The target is a dipeptidylpeptidase IV N-terminal domain-containing protein from Bacteroidota.

Target sequence: MKHLVLGLAMLYLLAGCQTSSSLAYLTNRTGNFDIFLTDEAGKDHRALTTNPGWDWSPQWNKARKGIIYNSNDTLKKFSIRLMTVDGNPLPLDTDGLEEYILSPDGKSALYTESDSSLRYIYRLDIASGERNPLVTVKAYNGRPRWSPNGQMFSFISDRDGNNEIYRYDLASGEELRLTSTAAREKYTSWAPDSRSIVYTASEEGLEYNDVYRVDVQTQAITRITDDQKLYEEICVSPDGKKIAFHAQRNGQHHIFTMSIDGTEERQITRVEAYHGEPEWIPTK

Starting minibinder sequence: MKLKIHILGDDDFDPAAKLLQEFAKEIKEKFEKSGKPLSAEEVNKLLKEFIKENPKYFSRVTLISDDDEQLAFKIDLPHGDPKFFVVIYEE

Modelled complex:
């Protein structure tokens, strides 16, 4: 009797202390692309988008307490929209931009513009409407991603002959090259402390890759996986302890999680369909 | 029978999107000449060849959906968010 009561009390205490997160993802299980949400264990899957068009690229924003996503459902051209974690629409004015990477504090957005074969990164100040160039090196510069603290952003640039990950410091305007490896593509996700970036990279000619982490100050690189598997879109959890990722296993595309050290891989989605673009959503 | 092609991730200033729109025209022309749907294998082969000819803008293509009415492909970019190329055959 004492041991049972003590065991139950310990269980409640552990459950009460855990931070939980939800996981948004892209799937075509409904016949078109829609955004779904599940819990951290992958036990409760539900649609967030139900419109007849297509919806993709969910991104959490702290300041708006909502999910920014791309949609093409109503106007014959795609738009960027905002919704609550329950799928309810919220207003968003992108100032006519077709790329809109909202800052964590909600005060600015990054976007890119092409000039022939080149691409540059700009910032929109939302209050003033001012647009300023930030990354203007003559190269293809893309995939900008804010650090969680809003003081930096990462981006990919081919300025040195290969696509590499760079960091832009907003206070100084300085750009720092973080990687020096060839890769077919590089998916990136900031760790929540804004001190490291988790990314995918492959050696030349390989059909598999690995997950790495780079310290944005020291450029020190840690290899997270070494298992001859392919890792696609990745997202580091808000507590920094897990990585959600898209992977093809046995010909099927699913969302998985693993520990930040590359161990304890778990399959999250199981319906036969395409699943990708995982995004952690902090609960509450 | 009608053919529709959607490119998700498209914008007017993206050279990768412009290249995919030109590829979409090629697929439409092949459909108009034959009057018959292209198979997933044929579209996949053509798309892989197109991607291979444009390595600055594209890094990988993956067939993600293949049924009688819809083909869908994920197209990875070396420095952009993935795009989706979707072929729909309608009555």
């Amino acid at each position: 009797m004492k041991h049972l009561v003590l065991g139950l009390a310990m269980l409640y205490l552990l459950a009460g202390c855990q931070t939980s997160s939800s996981l948004a993802y892209l799937t075509n299980r409904t016949g078109n692309f829609d955004i779904f949400l599940t819990d951290e264990a992958g036990k409760d899957h539900r649609a967030l988008t139900t419109n007849p068009g297509w919806d993709w690229s969910p991104q959490w924003n702290k300041a708006r307490k909502g999910i920014i996503y791309n949609s093409n459902d109503t106007l014959k051209k795609f738009s960027i929209r905002l919704m609550t974690v329950d799928g309810n629409p919220l207003p968003l004015d992108t100032d006519g931009l077709e790329e809109y990477i909202l800052s964590p504090d909600g005060k600015s957005a990054l976007y890119t513009e092409s000039d022939s074969s080149l691409r540059y990164i700009y910032r929109l100040d939302i209050a003033s409407g001012e647009r300023n160039p930030l990354v203007t090196v003559k190269a293809y510069n893309g995939r900008p991603r804010w650090s969680p603290n809003g003081q930096m952003f990462s981006f990919i640039s081919d300025r040195d002959g290969n696509n590499e990950i760079y960091r832009y410091d907003l206070a100084s305007g300085e750009e720092l090259r973080l990687t020096s490896t060839a890769a077919r593509e590089k998916y990136t996700s900031w760790a929540p402390d804004s001190r490291s970036i988790v990314y995918t990279a492959s050696e030349e000619g390989l059909e598999y890759n690995d997950v790495y982490r780079v310290d944005v100050q020291t450029q020190a690189i840690t290899r997270i996986t070494d298992d001859q598997k392919l890792y696609e879109e990745i997202c580091v959890s808000p507590d920094g302890k897990k990585i959600a990722f898209h992977a093809q296993r046995n010909g099927q595309h699913h969302i998985f999680t693993m520990s930040i050290d590359g161990t304890e891989e778990r399959q999250i989605t199981r319906v036969e369909a395409y699943h990708g673009e995982p995004e952690w959503i902090p609960t509450k | 029978m009608k053919l529709k092609i959607h490119i998700l991730g498209d914008d007017d200033f993206d050279p990768a999107a412009k290249l995919l729109q030109e590829f979409a025209k090629e697929i439409k022309e092949k459909f108009e000449k034959s009057g018959k749907p292209l198979s997933a294998e044929e579209v996949n082969k053509l798309l892989k060849e197109f991607i291979k000819e444009n390595p600055k803008y594209f890094s990988r293509v993956t067939l993600i959906s293949d049924d009688d009415e819809q083909l869908a492909f994920k197209i990875d970019l070396p420095h952009g968010d993935p795009k989706f190329f979707v072929v729909i055959y309608e009555e």

Structures and outcomes alike are computational: a prediction, not an assay, decides each result.

Trial 1 makes G80P in the template, meaning the best design so far, here the starting one. The binder's loop residue G80 hydrogen-bonds through its backbone to target R143. The variant is predicted to engage the target far less strongly than the template does. It cannot be placed reliably on the target, so its contacts are unknown. Proline's ring may forbid a backbone shape that glycine allows.

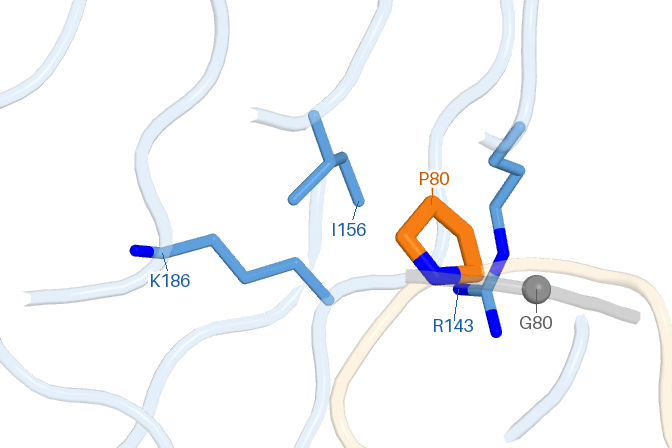
G80P laid onto the template's pose near target R143, I156 and K186, with the old residue gray, the new one orange and target residues blue. Here and below, any dashes link polar atoms that lie close in one sampled model; the text goes by what most predictions agree on, which may be fewer bonds.

Trial 2 is I5V/G9S/A24L/K56D. I5 in strand 1 and A24 in helix 1 have no steady target contact; in the loops, G9 grazes target W56, and K56 grazes target S117 and D158. Set against the template, the variant is a weaker predicted binder. S9 stays marginal, D56 has no steady partner, and binder K74 loses its hydrogen bond to target Y187. The cost may be indirect, and no single change can be blamed.

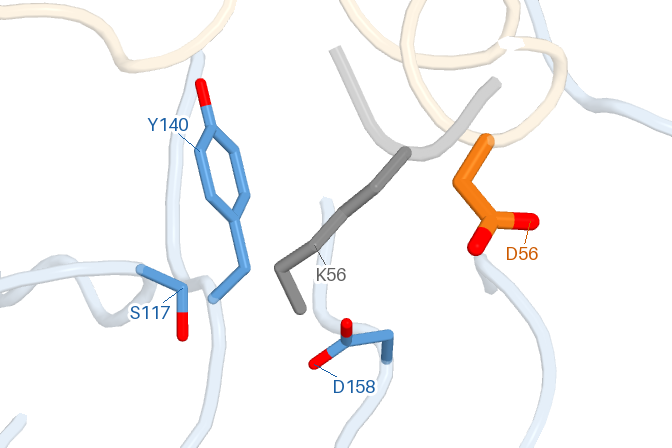
K56D with target S117, Y140 and D158.

Trial 3 is S59E, in strand 2. S59 rests against target R184 and E185 and hydrogen-bonds to the latter. As far as predicted binding goes, S59E is strongly detrimental. E59 forms a salt bridge with target K186, but the binder shifts and loses hydrogen bonds to target G31 and Y187. A longer, negative side chain probably fits poorly beside target E185.

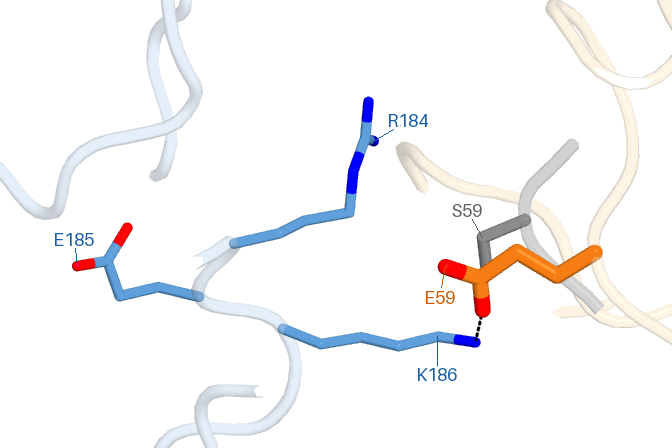
S59E with target R184, E185 and K186.

Trial 4 is D12Q. The loop residue D12 lies close to target E98, which is also negative. D12Q leaves the design a stronger predicted binder and enters the template. Q12 lies against target F78, so the gain likely comes from trading repulsion for packing. Binder G80 loses its hydrogen bond to target R143, which suggests that this bond alone does not explain trial 1.

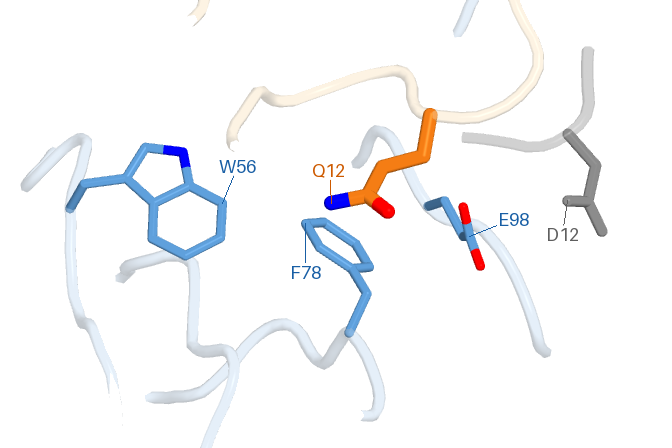
D12Q with target W56, F78 and E98, the old binder laid onto the new pose.

Trial 5 is A24L/K74R. A24 has no steady target partner. K74, in strand 3, forms salt bridges with target E232 and E233, hydrogen-bonds to Y187 and leans on H246. The variant's predicted affinity sinks below the template's. R74 keeps the bridges and the hydrogen bond and adds bonds to target H246 and Y274, while binder P15 and Y57 come off target Y140. The arginine's own contacts do not explain the decline. A24L, also present in trial 2, may disturb the binder's fold, but it is not tested alone.

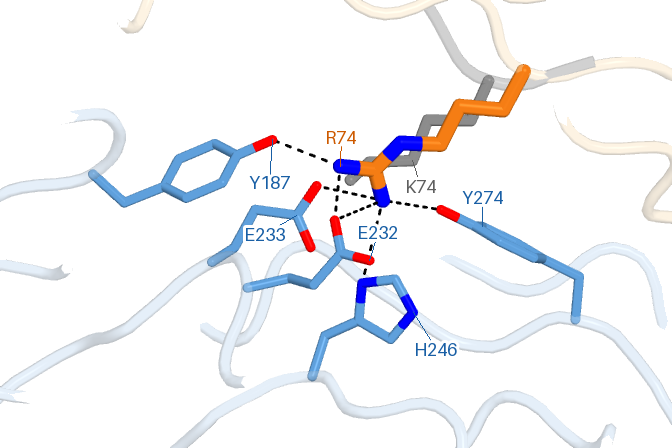
K74R with target Y187, E232, E233, H246 and Y274.

Trial 6 is P15T/K74M/D76E/F84Y. P15, in helix 1, sits against target S114 and Y140. K74 and its strand neighbour D76 both hydrogen-bond to target Y187 near E232 and E233, and F84, in strand 4, covers target L26, F33 and Y274. The mutant is expected to bind less avidly than the template. M74 has no salt bridges, T15 only brushes target S116, and Y84 has no steady contact, although E76 pairs with target K186. Lost charge pairing and lost hydrophobic packing plausibly both contribute.

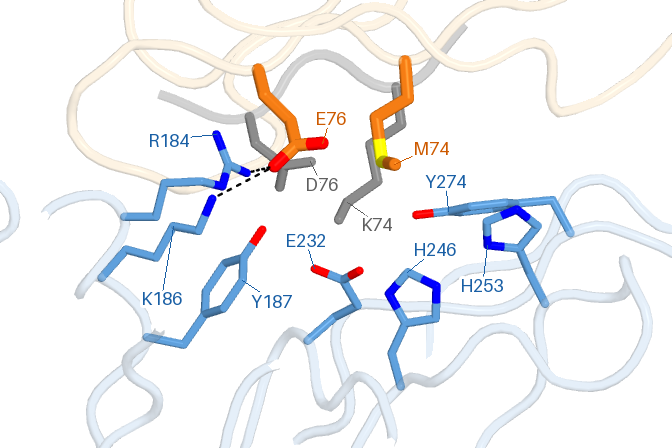
K74M/D76E with target K186, Y187, E232, H246, H253 and Y274.

Trial 7 is F13R/A72Q. The loop residue F13 lies against target E98, and A72, in strand 3, just reaches target F33. The variant is predicted to engage the target more strongly than the template does, and both changes are carried forward. R13 forms a salt bridge with target E98. Q72 hydrogen-bonds to target N28 and the G31 backbone and rests on W54. Both seem to give polar target groups a better-matched partner, and their shares cannot be separated.

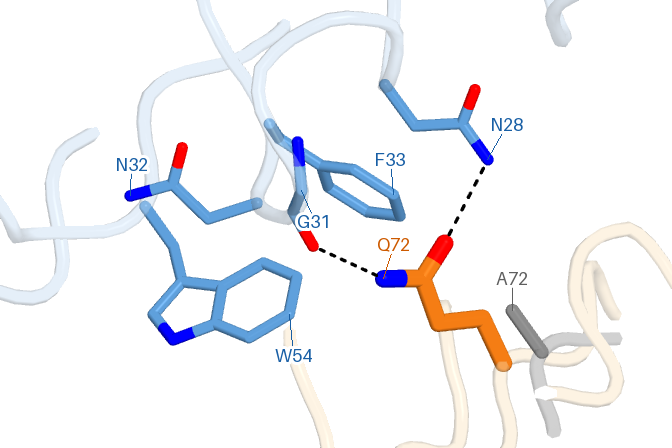
A72Q with target N28, G31, N32, F33 and W54.

Trial 8 is L8E. L8, in strand 1, nestles among target F33, W54, W56 and N72. Set against the template, the variant is a far weaker predicted binder. E8 still meets both tryptophans and hydrogen-bonds to target N72, but leaves target F33, and binder Q72 loses its bond to target N28. Burying a charge among aromatic rings probably costs more than the new hydrogen bond returns.

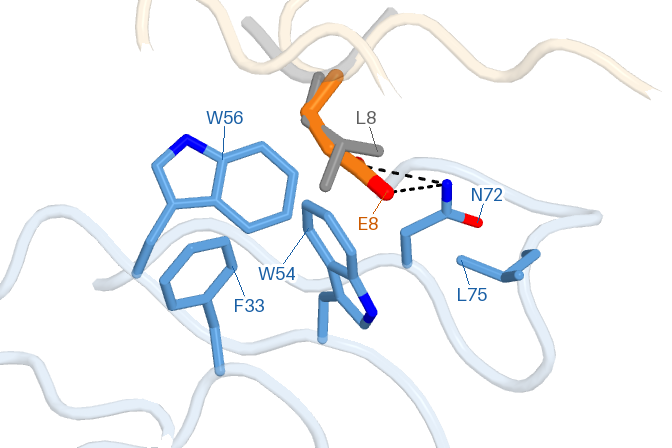
L8E with target F33, W54, W56, N72 and L75.

Trial 9 is R13Q/R60Q/K74I/L77V. R13 pairs with target E98, R60 in strand 2 with target E185 and E232, and K74 with target E232 and E233; the loop residue L77 grazes target R143. For predicted binding, the combination is strongly detrimental. All of those salt bridges disappear and the binder shifts, with I74 against target Y274 and V77 skimming target K186. Stripping positive charge from a face that meets glutamates is the likely cause, though no change is isolated.

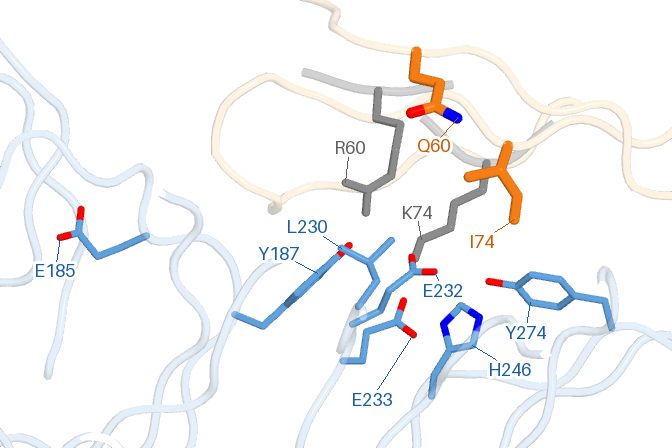
R60Q/K74I with target E185, Y187, L230, E232, E233 and Y274.

Trial 10 is H6I/G9S/K25E/K74R. H6 in strand 1 and K25 in helix 1 lack steady target contacts, G9 brushes target W56 and F78, and K74 bridges target E232 and E233. The changes leave the design a stronger predicted binder, and all four enter the template. R74 keeps the bridges and hydrogen-bonds to target Y187, H246 and Y274. I6 and S9 make only light contact and E25 none that lasts, but binder D10 gains a hydrogen bond to target W56, and binder D14 a salt bridge with target R119. K74R and G9S each appear in an earlier losing variant, so any benefit from them may depend on the accompanying residues.

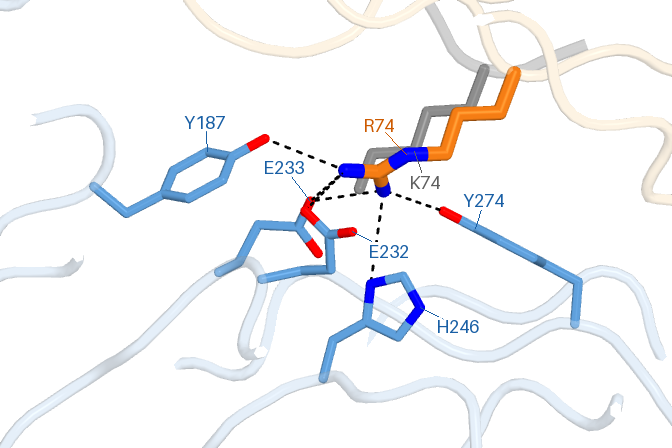
K74R among target Y187, E232, E233, H246 and Y274.

Trial 11 is Q70L/H79K. Q70, in strand 3, hydrogen-bonds to target N32 and rests on W54; the loop residue H79 hydrogen-bonds to target N163 and rests on Y140. Predicted affinity stays about level with the template's, and neither change is kept. L70 lies against target G31 and W54, while K79 stays on target Y140 and forms a salt bridge with D158. The new contacts may roughly repay the lost hydrogen bonds.

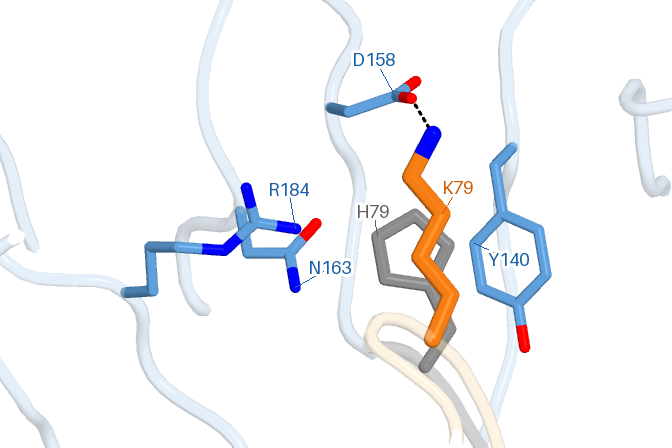
H79K with target Y140, D158, N163 and R184.

Trial 12 is L8K, at the leucine held among target F33, W54, W56 and N72. The mutant is expected to bind far less avidly than the template. K8 still touches the aromatic rings and reaches target E277 for a salt bridge, but binder Q70 loses its hold on target N32 and W54. Taken with L8E, this suggests that the site accepts charge of either sign poorly.

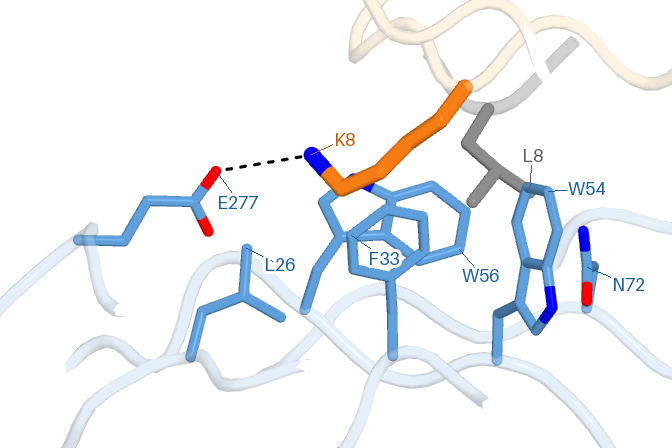
L8K with target L26, F33, W54, W56, N72 and E277.

Trial 13 is D14G/K56E/R74L/D76E. In the loops, D14 pairs with target R119 and K56 rests on target S117. R74 holds its polar network around target E232 and E233, and D76 pairs with target K186. As far as modelled binding goes, the set is strongly detrimental. G14 has no steady partner, E56 only brushes target S117, and L74 retains just a faint contact with target Y274; E76 keeps its salt bridge. Losing the arginine's network is a likely contributor, consistent with trials 6 and 9, but the other changes may matter too.

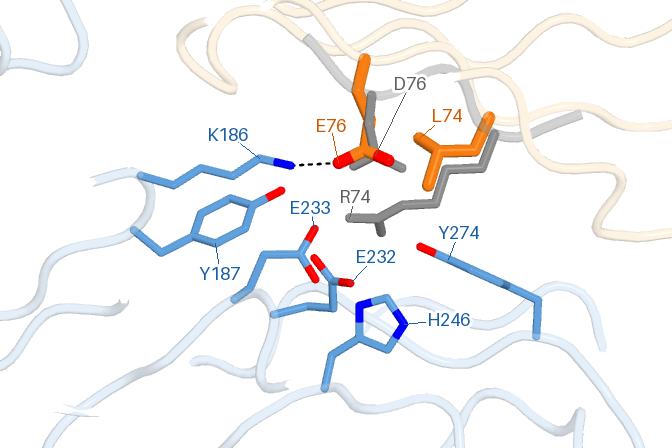
R74L/D76E with target K186, Y187, E232, E233, H246 and Y274.

Trial 14 is F31L, at a helix 1 position with no steady target contact. The change leaves the design about an equally good predicted binder, and the template stays as it is. L31 likewise makes no lasting contact, which probably explains the tolerance. Binder D14 loses its salt bridge with target R119 at no evident cost.

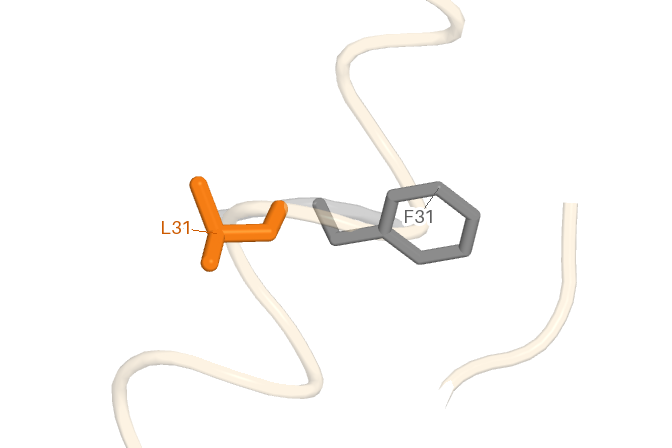
F31L, with no target residue close enough to be drawn.

Trial 15 is L8W/Y57V/L77V/V86A. L8 occupies the aromatic site, the loop residue Y57 rests on target S117, the backbone of L77 hydrogen-bonds to target K186, and V86, in strand 4, touches target W54. The variant's predicted affinity sinks far below the template's. W8 trades target F33 for L75 and V57 loses contact, while V77 and A86 keep their partners. Binder D10 also loses its hydrogen bonds to target W56 and N70. Tryptophan may be too bulky here and displace the adjoining loop, though it is not tested alone.

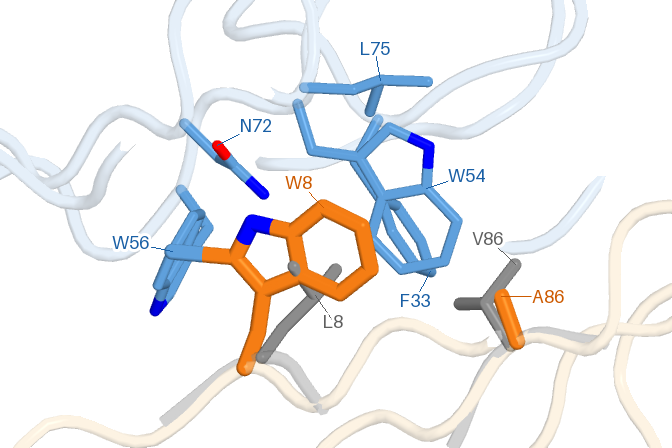
L8W/V86A with target F33, W54, W56, N72 and L75.

Trial 16 makes G80P in the current template, where the glycine backbone hydrogen-bonds to target Y140 and R143. The mutant is expected to bind less avidly than the template. P80 rests on target Y140 but makes neither bond, and binder D81 loses its salt bridge with target R143. Proline is rigid and lacks a backbone NH, so, as in trial 1, it probably keeps this loop from fitting the target.

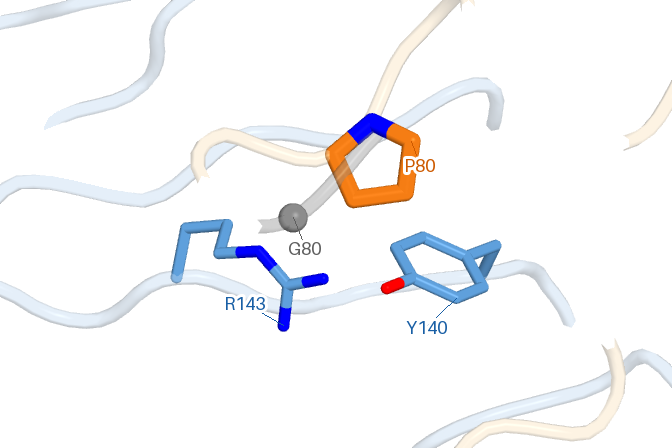
G80P with target Y140 and R143.

The best design overall is the template from trial 10. It carries H6I/G9S/D12Q/F13R/K25E/A72Q/K74R, has a confidently modelled interface, and is predicted to bind far better than the starting design.

Final sequence: MKLKIIILSDDQRDPAAKLLQEFAEEIKEKFEKSGKPLSAEEVNKLLKEFIKENPKYFSRVTLISDDDEQLQFRIDLPHGDPKFFVVIYEE

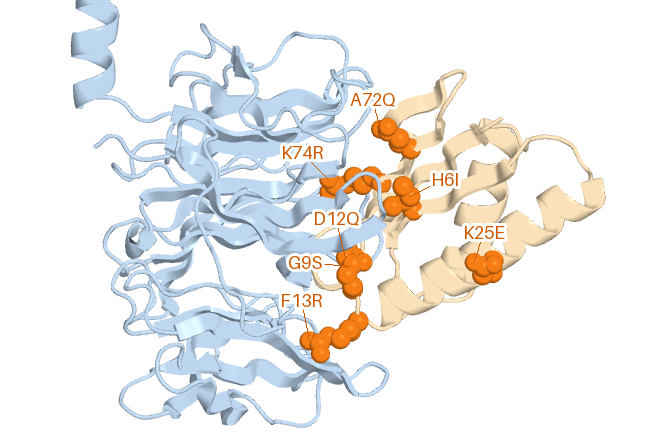
The whole final complex, with the target pale blue, the binder pale orange and the side chains that differ from the start as orange spheres.

The predictions favor a binder that covers the target's aromatic patch with hydrophobic side chains and meets its glutamates with positive ones. Binder position 8 does best with leucine against target F33, W54 and W56, and binder I64, F84 and V86 add packing nearby. At position 74 the favored side chain is long and positive, pairing with target E232 and E233; arginine also hydrogen-bonds to target Y187, H246 and Y274. Beside it, binder R60 pairs with target E232, and binder D76 with target K186.

Around these, the predictions favor neutral glutamine over aspartate at binder position 12. They also favor, as a pair, glutamine at 72 for target N28 and G31 and arginine at 13, whose partner in the final model is target E113 rather than E98. Glycine suits position 80, where the backbone bonds to target Y140 and R143 and the neighbouring binder D81 pairs with target R143 and R145. The clearest things to avoid are a charge at 8, glutamate at 59 and proline at 80. Nonpolar residues at 74, tryptophan at 8 and leucine at 24 also look unfavorable, though they are seen only alongside other changes.